A protein surface that mixes exposed aromatic and aliphatic side chains with open stretches of backbone poses a double problem: a binder has to cover the greasy groups without stranding the polar ones away from water. Here such a site ran across the strands and loops of a MoaD/ThiS family protein from a Peptococcaceae bacterium, and the binder was a 92-residue helical miniprotein. All structures and outcomes were computed, so experiments might tell a different story.

Target sequence: MKVLVKFFVFDLPPGFADAELELPEGSVVKDVLDACLDLLEQRNVTMDVNELKTATVMVNNKWSDADDPVADGDTVSIIRPMDGG

Starting binder: QKKFKINFKNPKHNKLLSLATLLIAIYEELGEYEKAKEIKKKYLYNEEVRKRFERKYKRYKRSFKRRKFNLEELLQAAEAIFKRIEKEIKNQ

This is the structural model for those sequences.
């Protein structure tokens, strides 16, 4: 199945593009996040794994948890606000 | 007017302040200055909170210039997250 991932992650390189991911049927949000880590590595972007795990995920504009299912054609938005520190 | 007290040791409160800052930055980028002002009145109540806001605000504005986000899509997501976290903190 295919999902569109939108990256609202503010410290990615200029022009970093959204991505379409191919995932097995029955995948969950956690599987999308794991695939996103692989994609970031392929694009030579280093990110702490914990930073992506603490990001907020929306599926079709609804808040989703790591165990929530995703379906073919879903839009997955990953939002990681700036560190409050 | 009620102020929202931020506990800087609480990760949810830090996330809420970062989201409030993000919303202010988006609203001002879109020209929605009254909506930004409402958030400022509620959350920017003392100097320590204002200092943290200013640092994050500058970083968000820099990112907007570099990344060309669809601000209306980002606003929709940020508002939803902000409202949920604010509600979760108030229900404790």
């Amino acid at each position: 199945m295919k999902v569109l991932v939108k990256f609202f992650v503010f410290d990615l390189p200029p022009g970093f593009a959204d991505a379409e991911l191919e995932l097995p049927e029955g995948s969950v949000v956690k599987d999308v996040l794991d695939a996103c880590l692989d994609l970031l590595e392929q694009r030579n972007v280093t990110m702490d794994v914990n930073e992506l795990k603490t990001a907020t995920v929306m599926v079709n504009n609804k808040w989703s948890d790591a165990d929530d299912p995703v379906a073919d054609g879903d839009t997955v938005s990953i939002i990681r606000p700036m560190d409050g520190g | 007017q009620k102020k929202f007290k931020i506990n800087f040791k609480n990760p949810k409160h830090n996330k809420l302040l970062s989201l409030a800052t993000l919303l202010i930055a988006i609203y001002e980028e879109l020209g929605e200055y009254e909506k930004a002002k409402e958030i400022k009145k509620k959350y920017l109540y003392n100097e320590e909170v204002r200092k943290r806001f200013e640092r994050k605000y500058k970083r968000y504005k820099r990112s907007f210039k570099r990344r060309k986000f669809n601000l209306e899509e980002l606003l929709q997501a940020a508002e939803a997250i902000f409202k949920r976290i604010e509600k979760e903190i108030k229900n404790q």

Helix 1 of the binder lay against target T56, P81, M82 and F10. Helix 3 and the following loop met the target's F7 to P14 stretch along with M82 and D83, while helix 4 crossed target K6, F8, T56, W63 and I79. Each step made replacements in the template, the best binder up to that point, and was judged against it.

The first step was S18->D/L22->G/R67->M. In helix 1, S18 had hydrogen-bonded to the backbone of target M82 and L22 had rested against target F10; loop residue R67 had bonded to the backbone of target F7 and V9 and touched L12. Predicted affinity fell sharply. No reliable binding geometry emerged, so new contacts could not be read. Glycine removes a hydrophobic side chain and methionine cannot donate arginine's hydrogen bonds, and either may have mattered.

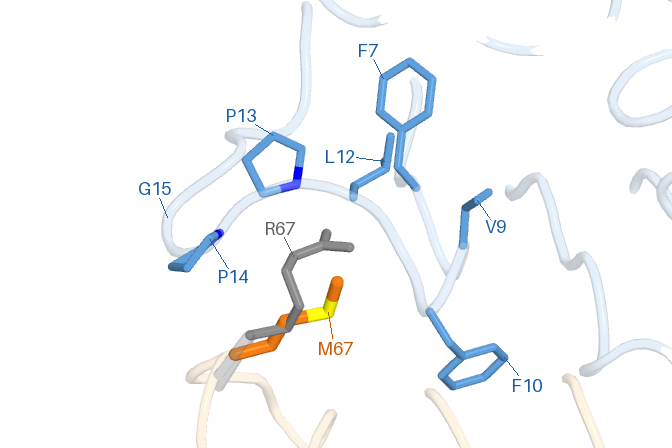
R67->M laid onto the template's pose near target F7, V9, F10 and L12, with the old side chain gray, the new one orange and target residues blue. Here and below, any dashes link polar atoms that lie close in one sampled model; a bond that most other predictions lack is treated as absent in the text.

Next came R66->H/R67->A/I81->L. R66, in helix 3, had touched target P14, R67 had held its backbone bonds, and I81, in helix 4, had sat against target T56, W63 and I79. The set was predicted to be strongly deleterious, and again the binder could not be placed with confidence. Loss of R67, common to both steps, was a plausible cause, though leucine's different branching might also have fitted poorly.

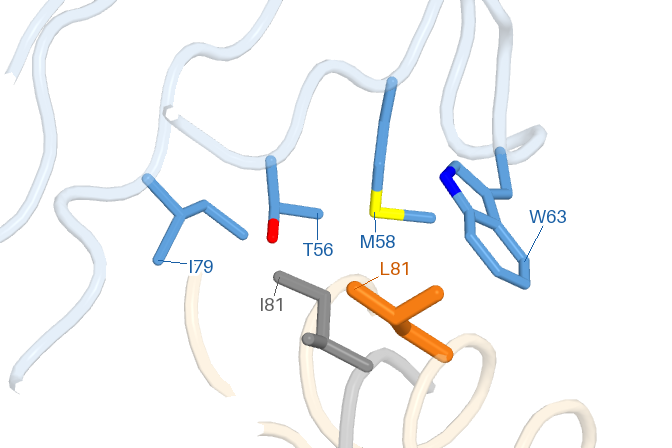
I81->L beside target T56, M58, W63 and I79.

In N14->R/K56->Y/F69->Y, N14 of helix 1 had lacked a steady partner, K56 of helix 3 had touched target D83, and loop residue F69 had lain against target F8 and F10. Predicted affinity rose, and this became the template. R14 formed a salt bridge with target D83 and reached G85, Y56 covered target M82 as well as D83, and Y69 kept the same aromatic neighbours. The added charge pair and the cover over methionine were both possible sources of the gain.

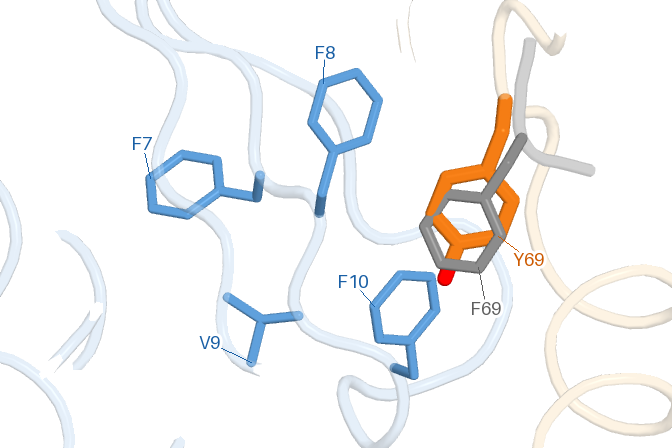
F69->Y with target F7, F8, V9 and F10.

L19->V/Y69->F/L74->G altered a helix 1 contact with target P81 and the residues of the loop and helix 4 that shared target F8 and F10. The combination was predicted to be deleterious. V19 and F69 retained their partners, but G74 only grazed F8, and the salt bridge from binder R14 disappeared. Glycine probably left a gap over the target's rings and may have loosened the helix.

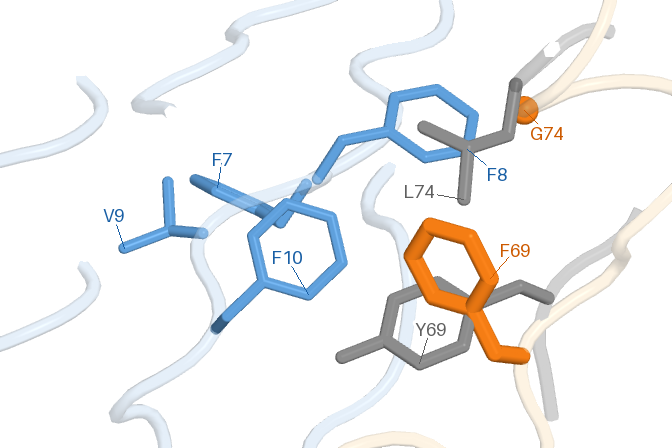
Y69->F/L74->G facing target F8 and F10.

The following step was Y60->F/Q76->E. Y60, in helix 3, had touched target F10 and M82 and hydrogen-bonded to the M82 backbone, while Q76, in helix 4, had just brushed target N61. Predicted affinity fell. F60 preserved the ring contacts without the hydrogen bond, and E76 remained marginal. The missing hydroxyl was the likelier cause, and new salt bridges from binder R59 and R67 to target D11 and D18 evidently did not compensate.

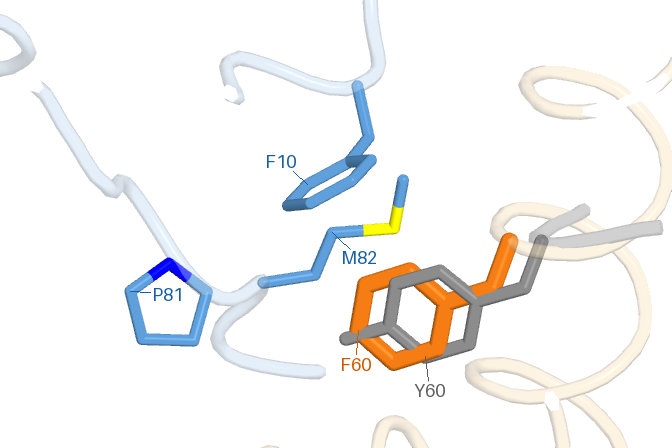
Y60->F among target F10, P81 and M82.

Y56->R/S63->K/E73->Q changed the ring over target M82 and D83, a helix 3 serine bonded to the backbone of target F10, and a helix 4 glutamate paired with target K6. A large fall in predicted affinity followed, with no dependable model of the complex. Lysine may have been too long for the serine's place, and glutamine could not keep the charge pair, but these effects were not separated.

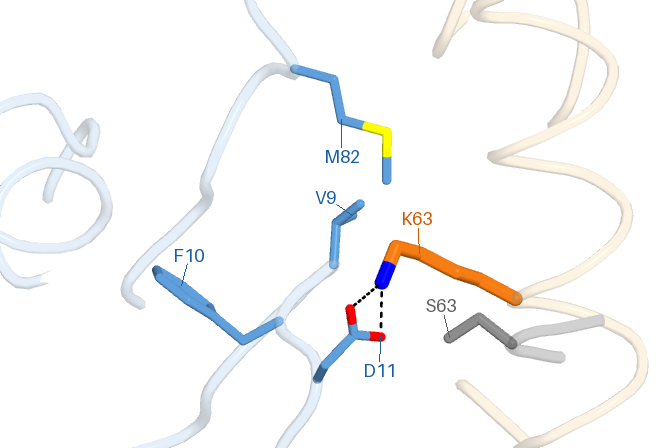
S63->K near target V9, F10, D11 and M82.

Both replacements in L74->M/R84->W lay in helix 4, where L74 had contacted target F8 and F10 and R84 had leaned on target W63. The pair was predicted to be deleterious. The new side chains kept those partners, so the local contacts did not explain the result. Elsewhere, binder Q76 gained a bond to target N61, but helix 3 lost contacts with target M82, F10 and G15, suggesting a small change in seating.

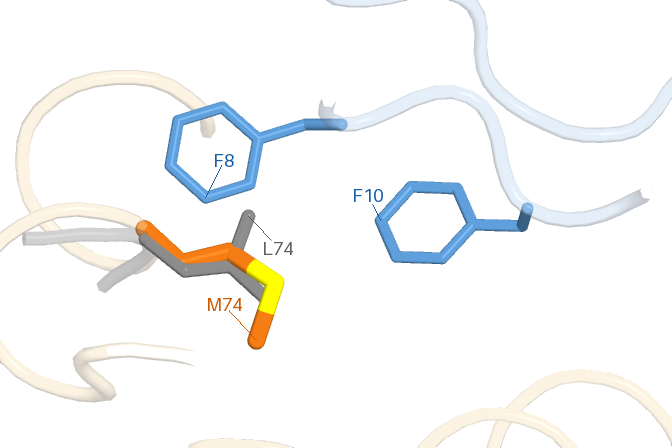
L74->M against target F8 and F10.

A77->L/A80->I also concerned helix 4. A77 had touched target I79, and A80 had scarcely reached target M58. These replacements were predicted to be beneficial and were carried forward. L77 spread across target F8, M58, N61 and I79, and I80 settled against M58. The alanines had probably left space over this largely hydrophobic face, which larger aliphatic groups could fill.

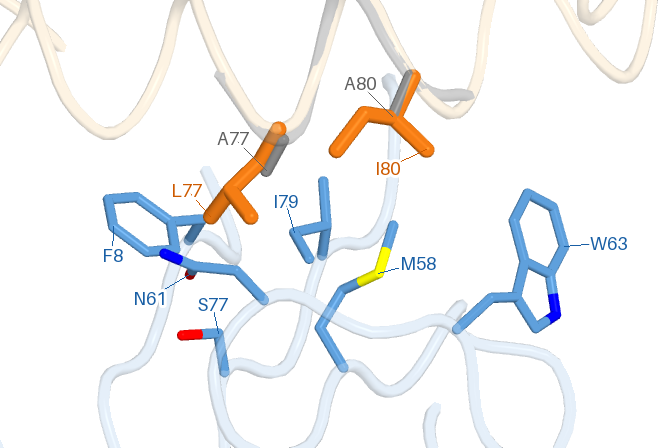
A77->L/A80->I over target F8, M58, N61, W63, S77 and I79.

In Y45->V/R66->E/Y69->W, loop residue Y45 had made no lasting target contact, R66 had touched target P14, and Y69 had lain on target F8 and F10. Predicted affinity rose, giving a new template. V45 stayed clear of the target and E66 kept P14, while W69 extended along target F7 to F10 and hydrogen-bonded to the F7 backbone. Binder F64 and R67 also engaged target F10, although the salt bridges of binder R14 and R59 and the hydrogen bond of S63 were lost. The indole, offering both a broad surface and an NH donor, was the likeliest contributor, but it was not tested alone.

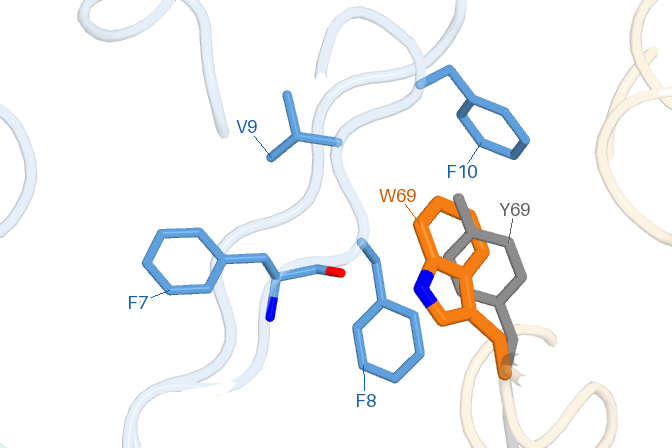
Y69->W alongside target F7, F8, V9 and F10.

S18->R/E66->P/R84->A replaced residues that had met the backbone of target M82, target P14 and target W63, respectively. The prediction was strongly deleterious, and the binding mode was left unresolved. Arginine could have crowded the serine's site, proline could have distorted helix 3, and alanine offered less surface to W63.

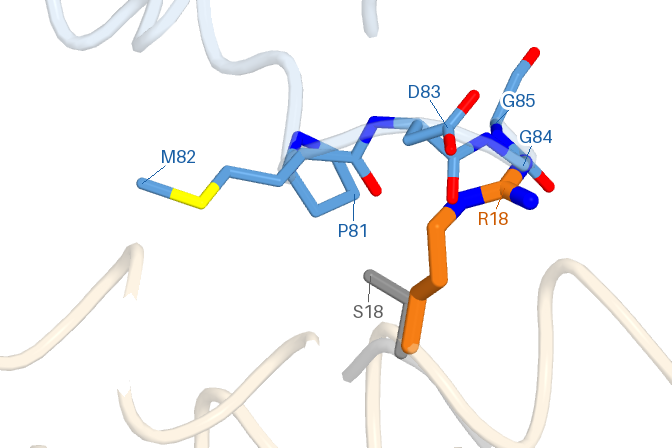
S18->R laid onto the template's pose beside target P81 to G85.

Then came S63->P/E73->D/I80->A. S63 had touched target F10, E73 had paired with target K6 while contacting F8, and I80 had covered target M58. Predicted affinity dropped steeply. P63 still met F10, D73 kept the salt bridge but lost F8, and A80 only skimmed target M58 and W63. Binder F64, E66 and R67 also lost contacts with target F10 or P14, consistent with proline disturbing helix 3 while the shorter side chains thinned the helix 4 interface.

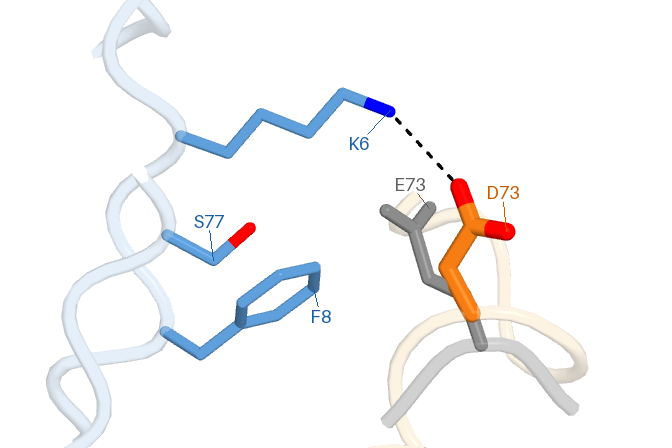
E73->D with target K6, F8 and S77.

L22->D was a lone replacement of the helix 1 leucine resting on target F10. It was predicted to be strongly deleterious. D22 left F10 and made only glancing contact with target R80 and M82, while binder R59 lost its contact with M82 and Y60 its bond to that backbone. A carboxylate is costly to bury among nonpolar groups, and this one apparently unsettled its neighbours too.

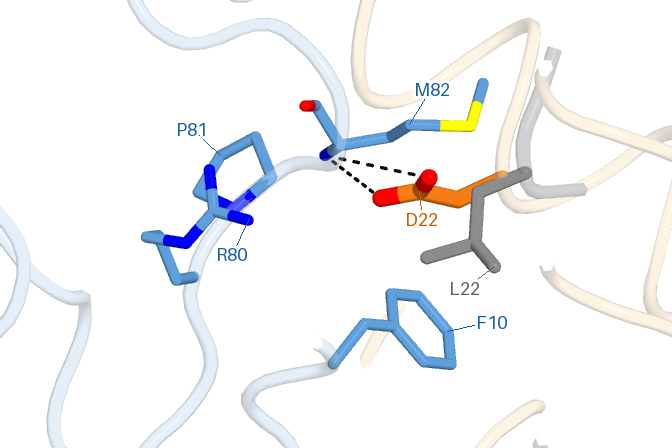
L22->D near target F10, R80, P81 and M82.

Before R67->D/L77->E/R84->A, R67 had bonded to the backbone of target F10 and L12 and touched F10 and P14; L77 had spanned target F8, M58, N61 and I79; and R84 had met target W63. Predicted affinity fell a long way. The binder shifted, D67 and E77 made only faint contacts, and helix 1 let go of target P81 and F10, though A84 still touched W63. Aspartate cannot donate to backbone carbonyls, and glutamate was probably ill suited to the hydrophobic face.

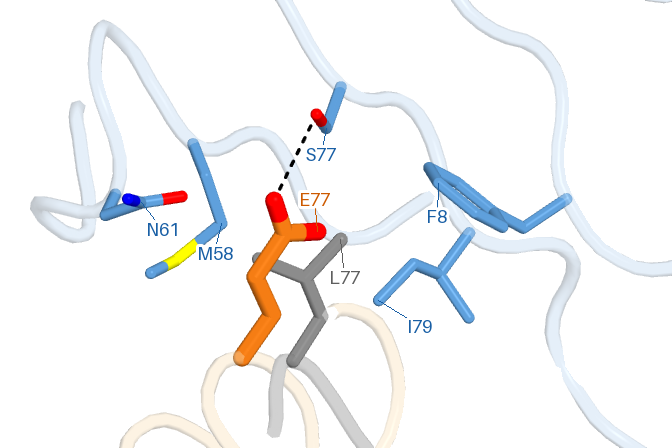
L77->E facing target F8, M58, N61, S77 and I79.

Y56->W/E73->D/I80->V involved the binder's contacts with target M82 and D83, K6 and F8, and M58, in that order. The outcome was predicted to be deleterious. W56 moved to target G84, giving up the tyrosine's partners; D73 again held K6 without reaching F8; and V80 stayed on M58. Reduced cover over M82 and F8 was a reasonable explanation.

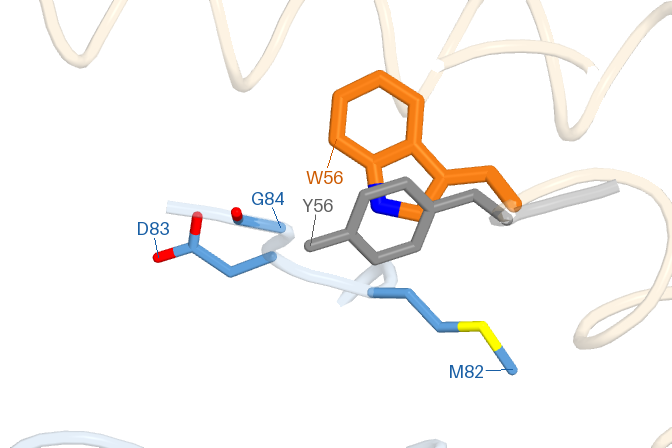
Y56->W beside target M82, D83 and G84.

R67->Y/L74->F exchanged the arginine bonded to the backbone of target F10 and L12, and the leucine then touching target F8. Predicted affinity fell. Y67 kept the L12 bond and lay against L12 and P14, and F74 remained on F8, but target F10 lost its contacts with binder positions 22, 64 and 67. The added rings seemed to come at the cost of enclosing F10.

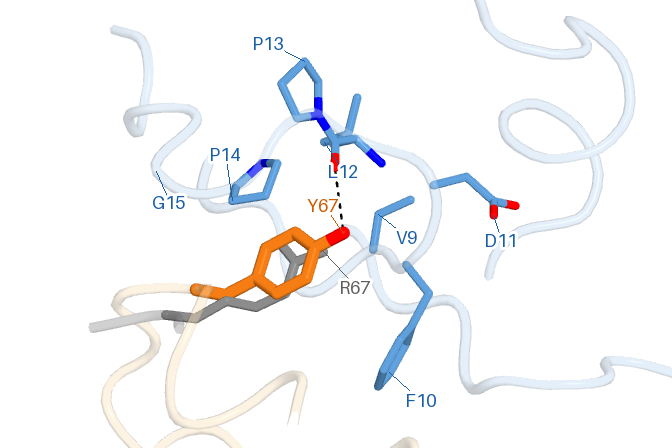
R67->Y along target V9 to G15.

R67->H/E73->R tested the same backbone-binding arginine together with the glutamate that met target K6 and F8. This was predicted to be deleterious. H67 hovered along the target loop without hydrogen bonds. R73 kept F8 and bonded to target N61 and the N60 backbone, but the salt bridge was gone, as was binder L22's contact with F10. Histidine was probably too short, and arginine put a like charge near K6.

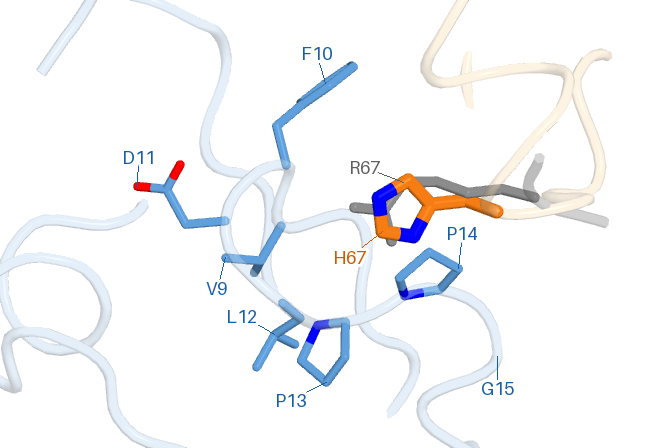
R67->H next to target V9 to G15.

L19->F changed only the helix 1 leucine lying against target P81. It was predicted to be beneficial and was kept. F19 retained P81 and reached target I79, while binder S18 gained contact with P81 and binder L74 with I79. The larger, flat side chain probably filled space between helices 1 and 4, joining their hydrophobic footprints.

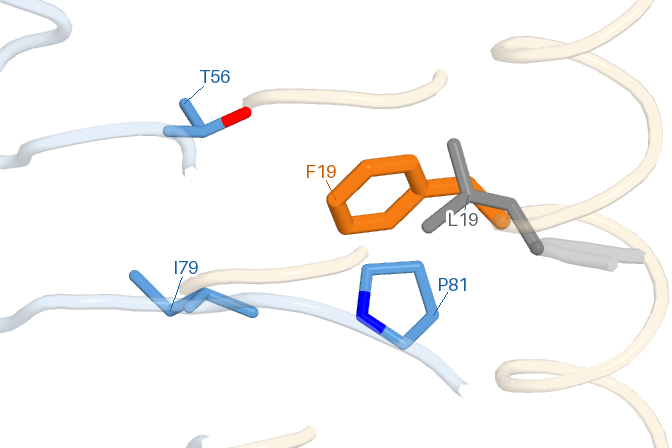
L19->F with target T56, I79 and P81.

That variant was the best overall, with a confidently modelled interface and predicted affinity far above that of the starting binder. It carried N14->R/L19->F/Y45->V/K56->Y/R66->E/F69->W/A77->L/A80->I, with position 69 having passed through tyrosine.

Final binder: QKKFKINFKNPKHRKLLSFATLLIAIYEELGEYEKAKEIKKKYLVNEEVRKRFERYYKRYKRSFKERKWNLEELLQLAEIIFKRIEKEIKNQ

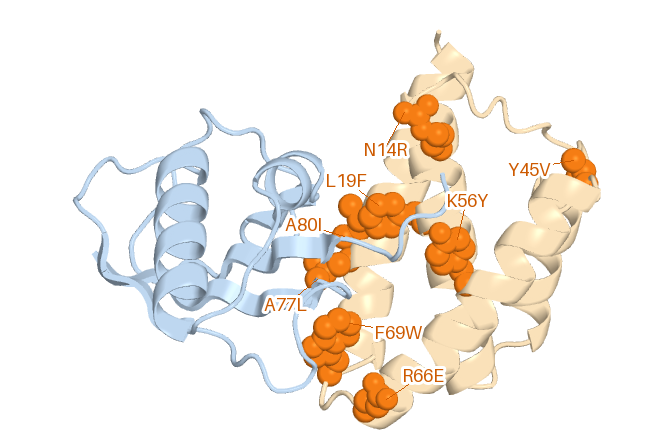
The whole final complex, with the target pale blue, the binder pale orange and side chains that differ from the start as orange spheres.

For this target, the predictions favored continuous hydrophobic cover over F8, F10, M58, I79 and P81. The clearest evidence came from single replacements: binder position 19 preferred phenylalanine to leucine, and position 22 preferred leucine to aspartate beside target F10. Grouped replacements supported sizeable aliphatic side chains at binder 74, 77 and 80, with I81 and R84 retained against target W63, and tyrosine at 56 over target M82.

The favored polar contacts came from side chains that also supplied surface: binder Y60 to the backbone of target M82, W69 to that of F7, R67 to that of F10 and L12, and E73 to the K6 side chain while still reaching F8. Every variant lacking R67 or E73 had lower predicted affinity, although each carried other changes. The predictions argued against acids on the hydrophobic face, glycine or proline in the contacting helices, long basic residues in place of S18 and S63, and replacements that uncovered target F8, F10 or M82.